Designing a nanobody against the molybdopterin synthase catalytic subunit

A glutamate projects from a helix of the target, the bacterial molybdopterin synthase catalytic subunit, where it meets both CDR1 and CDR2 of the starting nanobody. All structures and outcomes here are computed, so experiments might show different effects on binding.

Target: MDITLTLAELKKKPGFADNVGMVLVHNGVVRGWSRKDHAPVTSVRVTPDRARMDAICRELEARPGIFCILAEAVEGECRPGDDLLFLVVAGDIRENVKAVFAELLDRIKAEAVIKQECTA

Starting binder: EVQLVESGGGLVQPGRSLTLSCAASGFTFHNYVMGWYRQAPGKQRELVAAIDSKGTEYADSVKGRFTISRDNAKNSIYLQMNSLRPEDTALYYCAAESLLDVGLVYWGQGTQVTVSS

In silico complex, binder last:
Amino acid sequence: MDITLTLAELKKKPGFADNVGMVLVHNGVVRGWSRKDHAPVTSVRVTPDRARMDAICRELEARPGIFCILAEAVEGECRPGDDLLFLVVAGDIRENVKAVFAELLDRIKAEAVIKQECTA
Amino acid sequence: EVQLVESGGGLVQPGRSLTLSCAASGFTFHNYVMGWYRQAPGKQRELVAAIDSKGTEYADSVKGRFTISRDNAKNSIYLQMNSLRPEDTALYYCAAESLLDVGLVYWGQGTQVTVSS
């Protein structure tokens, strides 16, 4: 996945130029150490709940000023440096976009992505 | 595993109606533009109708006769085909085009629609 291409294609969608003043992107990457105990991480197994992710995106896309929301998590085994999660929120003004982005990130991580770290 | 399974094709007389269904699985449905394409013998595959969270798009040749719809709970799309004509005869494919992974498109196996007297 190439987020630069994703953004370029998003800008071509009908209504983008009229309705979008901000695009925020989250690119979650596997870190080489665990937040829990700072131990070296050898891999992370990721299990997305795609139905839950889909429902969250549909709900938040209906909020005022939101043009679109895209969310995808990698499924399976990831190593340090690998991409794990992509979130995109496009909308009219920063107040609307920032609020929705923060909620999206928290809810996706809490409700739609299960991660299991393997440590050395 | 991504799967797109079409159904509802068949032989119908001109002027009649037919409904196609496509059941999708294995991906986050919201991230995709869903669509119906068709290919007649000796012709290139062409877009018939597309739908995403923002709206619908139709080929000029089917506007006013065909309606695409989407059921998010069933991860399915439908094509209601009214006032069918012999030139609508084709193999109809369900397709899913990723909005995140540019260039990624999944295709179903197709369902045959034949419009003949």

Numbering is sequential along each chain. That glutamate, target Glu61, hydrogen-bonds to binder His30 and Ser53. The binder's CDR3, from Leu99 to Val102, lies against the target's N-terminal region and the strand bearing Leu70. Each round alters the parent, meaning the best design so far.

1. What happens to binding if we go with S53H and L100M? It is predicted to be roughly unchanged, so the parent stays. Binder Met100 keeps the leucine's contacts and also reaches target Phe86 and Val88. However, binder His53 rests against target Glu61 without the serine's hydrogen bond, and binder Thr28 loses its bond to target Glu72. Gains and losses may cancel.

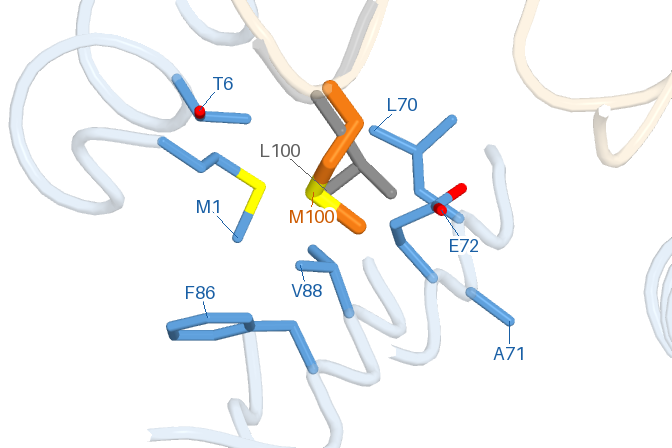
L100M near target Leu70, Phe86 and Val88, with the old side chain gray, the new one orange and target residues blue. In every panel, a dashed line is a polar contact in that particular model; some don't hold up in repeat predictions, and the text doesn't count them.

2. What's the likely effect of S53R and V102S? A large predicted loss, with no reliable placement of the binder. In the parent, Ser53 bonds to target Glu61 and Val102 sits against target Leu5 and Glu9. A small, polar serine may cover that patch poorly, though the replacements are not tested separately.

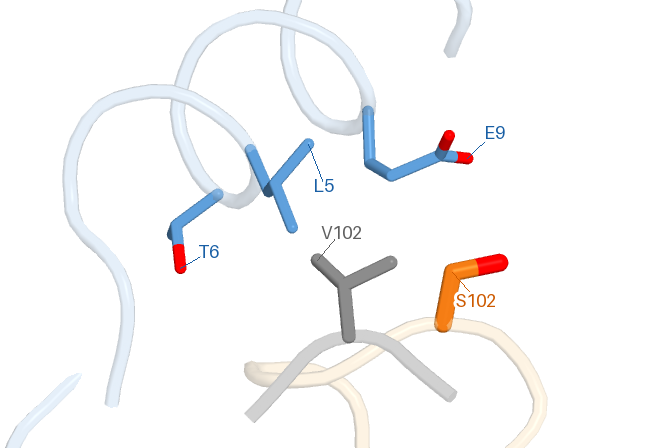
V102S beside target Leu5, Thr6 and Glu9.

3. Do F27Y and F29I impair binding? Yes, severely in the prediction, which yields no trustworthy complex. Binder Phe27 and Phe29 only graze target Arg50 and Asp54, respectively, so direct contacts do not explain the loss. These rings may instead support the shape of CDR1.

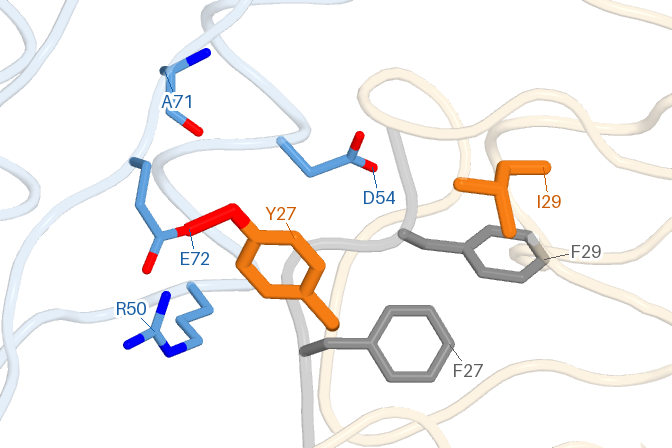
F27Y and F29I with target Arg50, Asp54 and Glu72.

4. Suppose F27Y and T28E are introduced. What happens? Predicted binding weakens greatly, and the binder's position becomes uncertain. The parent's Thr28 touches target Asp54 and hydrogen-bonds to Glu72, so a glutamate could be repelled by these acids. F27Y, shared with round 3, may also contribute.

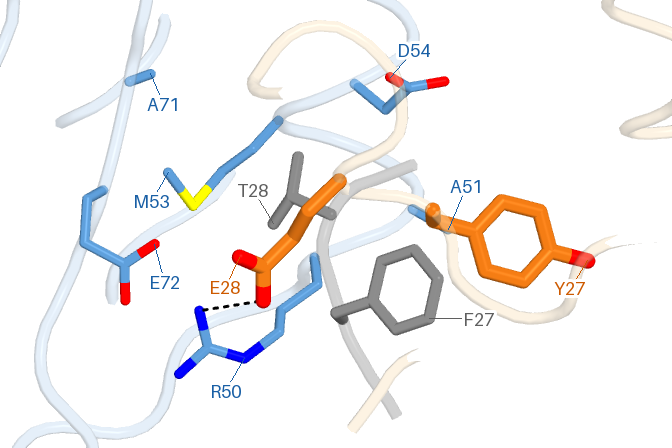
T28E and F27Y with target Arg50, Asp54 and Glu72.

5. What happens if we go with D52P and L100D? Computed binding gets far weaker, and no dependable structure emerges. Proline cannot keep binder Asp52's salt bridge to target Lys13. Aspartate brings a charge to where binder Leu100 nestles among target Met1, Leu70, Ala71 and Glu72. Either could be costly.

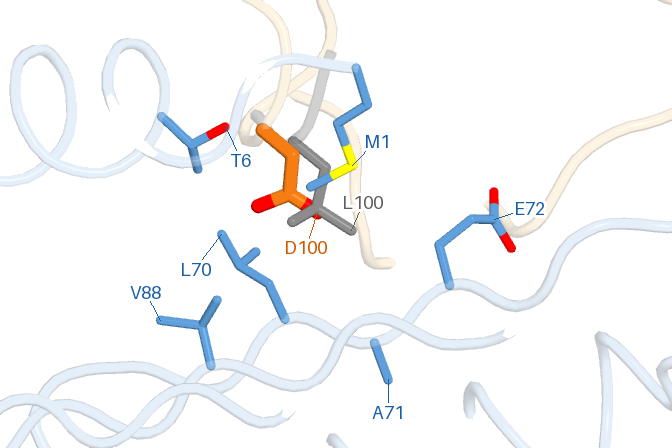
L100D laid onto the parent's pose, among target Met1, Leu70 and Glu72.

6. What's the likely effect of H30I and L100M? A steep predicted loss, leaving the binding geometry unresolved. Binder His30 touches target Cys57 and hydrogen-bonds to Glu61 and the Ile69 backbone, bonds that an isoleucine side chain cannot make. Since L100M is tolerated in round 1, H30I is the likelier cause.

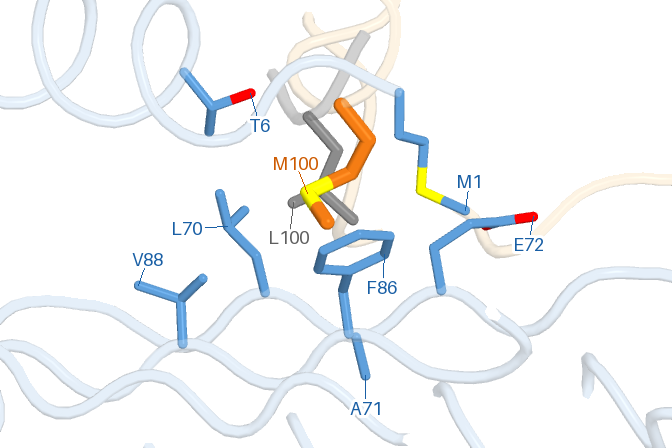
L100M among target Met1, Leu70, Phe86 and Val88.

7. Do T28V and D101F impair binding? No, they improve predicted binding, and this design becomes the parent. Binder Val28 gives up threonine's hydrogen bond to target Glu72 but fits against Arg50, Met53, Asp54 and Glu72. Binder Asp101 touches only target Met1, whereas Phe101 also reaches Glu72 and Phe86. Broader nonpolar contact and one less acid near target Glu72 plausibly help, with credit belonging to the pair.

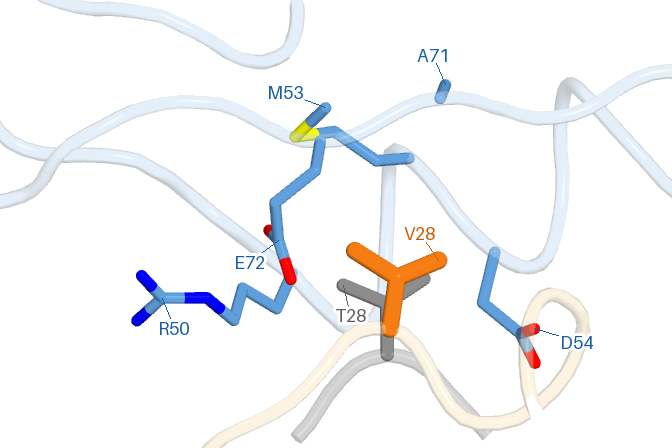
T28V beside target Arg50, Met53, Asp54 and Glu72.

8. Suppose S53R and G55D are added. What happens? Predicted binding improves greatly, and both are carried forward into the new parent. Binder Ser53 by now only brushes target Glu61. Arg53 lies along that glutamate, forms a salt bridge with it and hydrogen-bonds to the target's Ile69 backbone. This seems to outweigh binder Lys54 letting go of target Phe67. Binder Asp55, like the glycine, makes no lasting target contact, though an indirect role is possible. In hindsight, V102S looks the likelier problem in round 2.

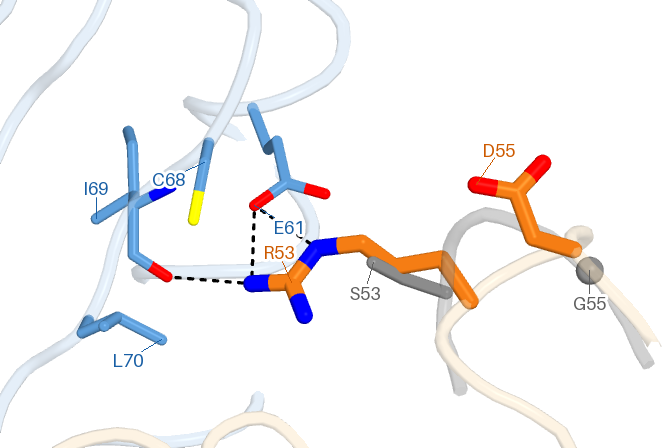
S53R and G55D with target Glu61, Cys68, Ile69 and Leu70.

9. What happens if we go with D52E and V102K? Modelled binding gets much weaker. Binder Glu52 preserves the salt bridge to target Lys13. Binder Lys102 gains one to target Glu9, but loses valine's contact with Leu5 and approaches the target's positive Lys12. The new bridge may not repay that repulsion and lost packing.

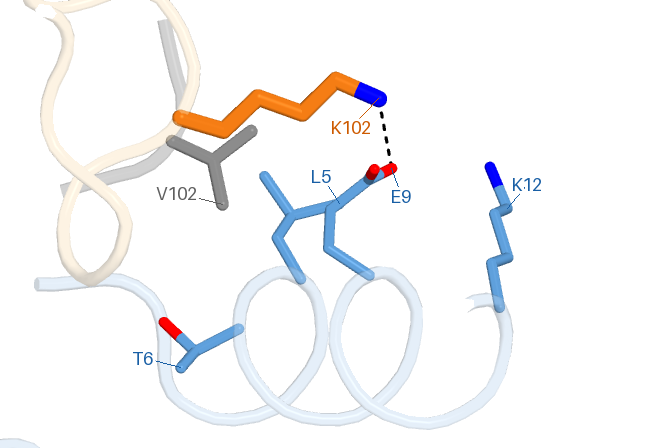
V102K near target Leu5, Glu9 and Lys12.

10. What's the likely effect of H30R and D52H? A large computed loss. Binder Arg30 forms salt bridges to target Asp54 and Glu61, but the backbone bond to Asp54 disappears, as does binder Arg53's bond to target Ile69. Binder His52 holds target Lys13 by a hydrogen bond, while binder Asp55 takes over the salt bridge. These mixed changes offer no clear explanation, though the longer arginine may disturb its neighbours.

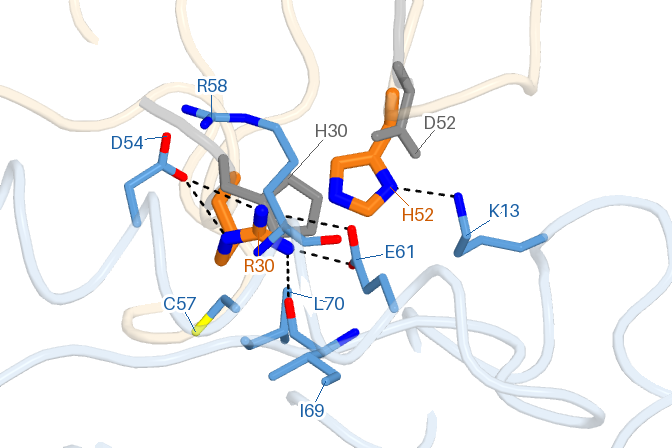
H30R and D52H with target Lys13, Asp54, Glu61 and Ile69.

11. Do V28H and L99Y impair binding? Yes, predicted binding falls sharply. Binder His28 touches target Glu72 in place of Asp54, and Tyr99 abandons the leucine's partner, target Leu70, for Thr6, Glu9 and Lys13. Binder Phe101 also loses target Phe86. The larger rings may push both loops out of their close fit.

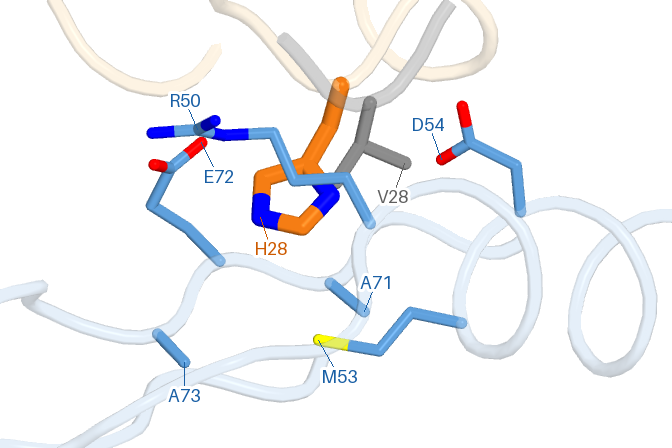
V28H beside target Arg50, Met53, Asp54 and Glu72.

12. Suppose N31S and V102L are introduced. What happens? Little change is predicted, and the parent is kept. Binder Ser31 retains asparagine's hydrogen bond to the target's Ala71 backbone and touches Leu70. Binder Leu102 still covers target Leu5 and Glu9, adding Thr6. Both apparently preserve the chemistry that matters.

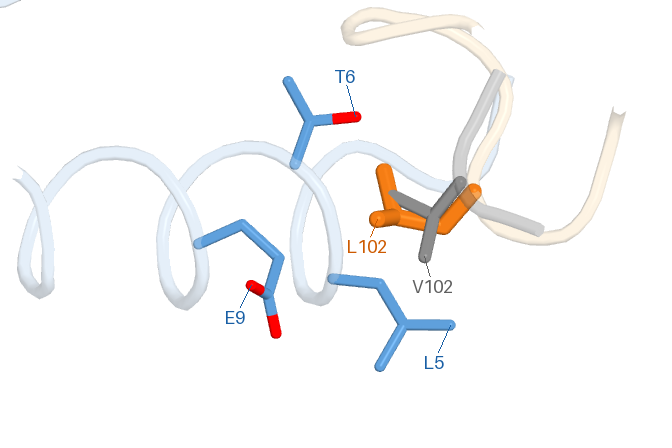
V102L beside target Leu5, Thr6 and Glu9.

13. What happens if we go with V33T and L100D? Predicted binding gets far weaker, and the binder shifts. Its Thr33 loses only a faint touch on target Lys13. Its Asp100 keeps target Leu70 but loses Met1, Glu72 and the backbone bond to Thr6, while binder His30 slips from target Asp54 and Cys57. Together with round 5, this suggests that the largely nonpolar patch disfavors an acid.

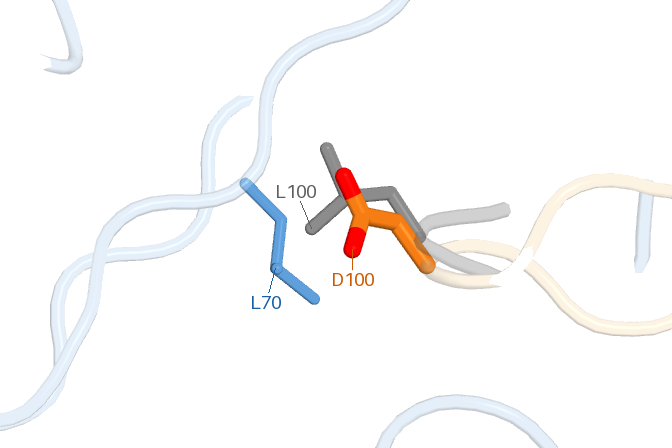
L100D beside target Leu70, with the parent laid onto the new pose.

14. What's the likely effect of F29Y and N31I? A heavy predicted loss. Unlike the phenylalanine, binder Tyr29 engages target Cys57, Arg58, Glu61 and Ala71. Yet binder His30 loses target Glu61, and Ile31 drops asparagine's bond to the target's Ala71 backbone without finding another partner. CDR1 seems to rearrange, exchanging established contacts for less useful ones.

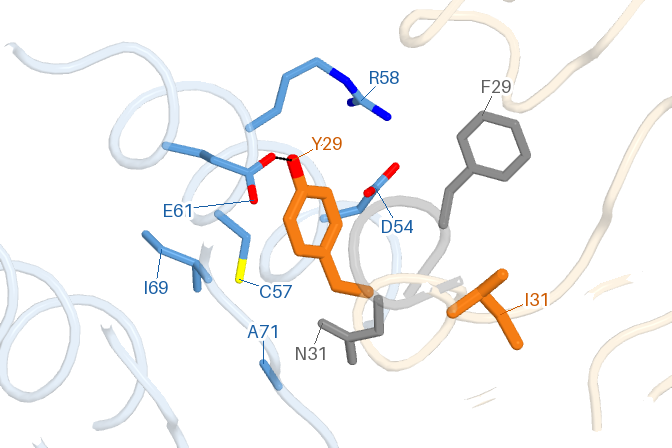
F29Y and N31I near target Asp54, Glu61 and Ala71, with the parent laid onto the new pose.

15. Do V28W and F29E impair binding? Yes, modelled binding is badly impaired. Binder Glu29 gains a salt bridge to target Arg58, but Trp28 loses valine's contacts with target Arg50 and Met53, and binder His30 loses its backbone bond to target Asp54. Tryptophan may be too bulky, and removing Phe29 may unsettle the loop.

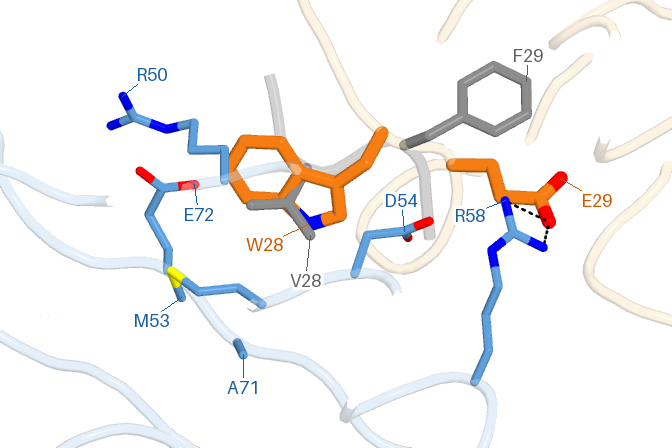
V28W and F29E with target Arg50, Met53, Asp54 and Arg58.

16. Suppose V28T and F101K are introduced. What happens? Binding is expected to weaken greatly. Binder Thr28 retains only target Asp54. Binder Lys101 merely skims target Glu72, losing the ring's contacts with Met1 and Phe86. This mirrors round 7 and suggests that nonpolar packing serves these positions better than polarity or charge.

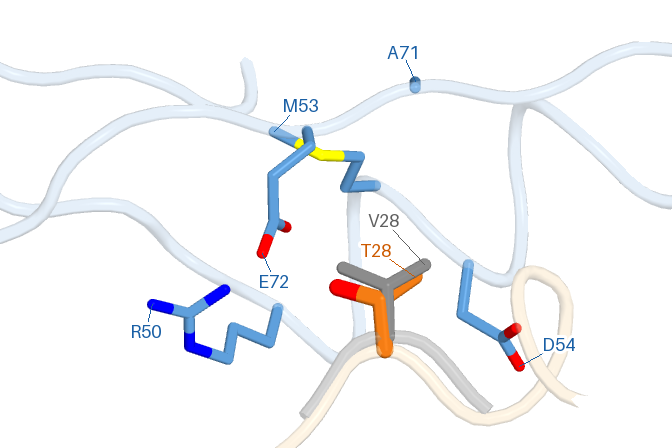
V28T beside target Arg50, Met53 and Asp54.

The best design comes from round 8. It carries T28V, S53R, G55D and D101F, has a confidently modelled interface, and is predicted to bind far better than the start.

Final binder: EVQLVESGGGLVQPGRSLTLSCAASGFVFHNYVMGWYRQAPGKQRELVAAIDRKDTEYADSVKGRFTISRDNAKNSIYLQMNSLRPEDTALYYCAAESLLFVGLVYWGQGTQVTVSS

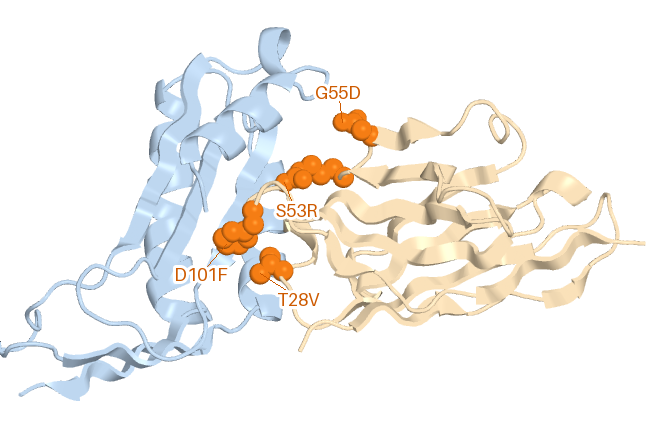
The whole final complex, with the target pale blue, the binder pale orange and the side chains that differ from the start as orange spheres.

For this target, the predictions favor polar partners around its Glu61 and nonpolar packing nearby. Binder His30 and Arg53 hold that glutamate, and binder Asp52 pairs with target Lys13. A small polar residue at binder position 31, asparagine or serine, bonds to the target's Ala71 backbone.

For packing, they favor a compact valine at binder position 28 against target Met53, leucine at 99 and leucine or methionine at 100 against target Leu70, phenylalanine at 101 against target Met1 and Phe86, and valine or leucine at 102 against target Leu5.

They disfavor charges at binder positions 100 to 102, bulky rings at 28, and replacing binder Phe27, Phe29 or His30, even when new salt bridges appear. Because the replacements all come in pairs, each single-position preference remains an inference.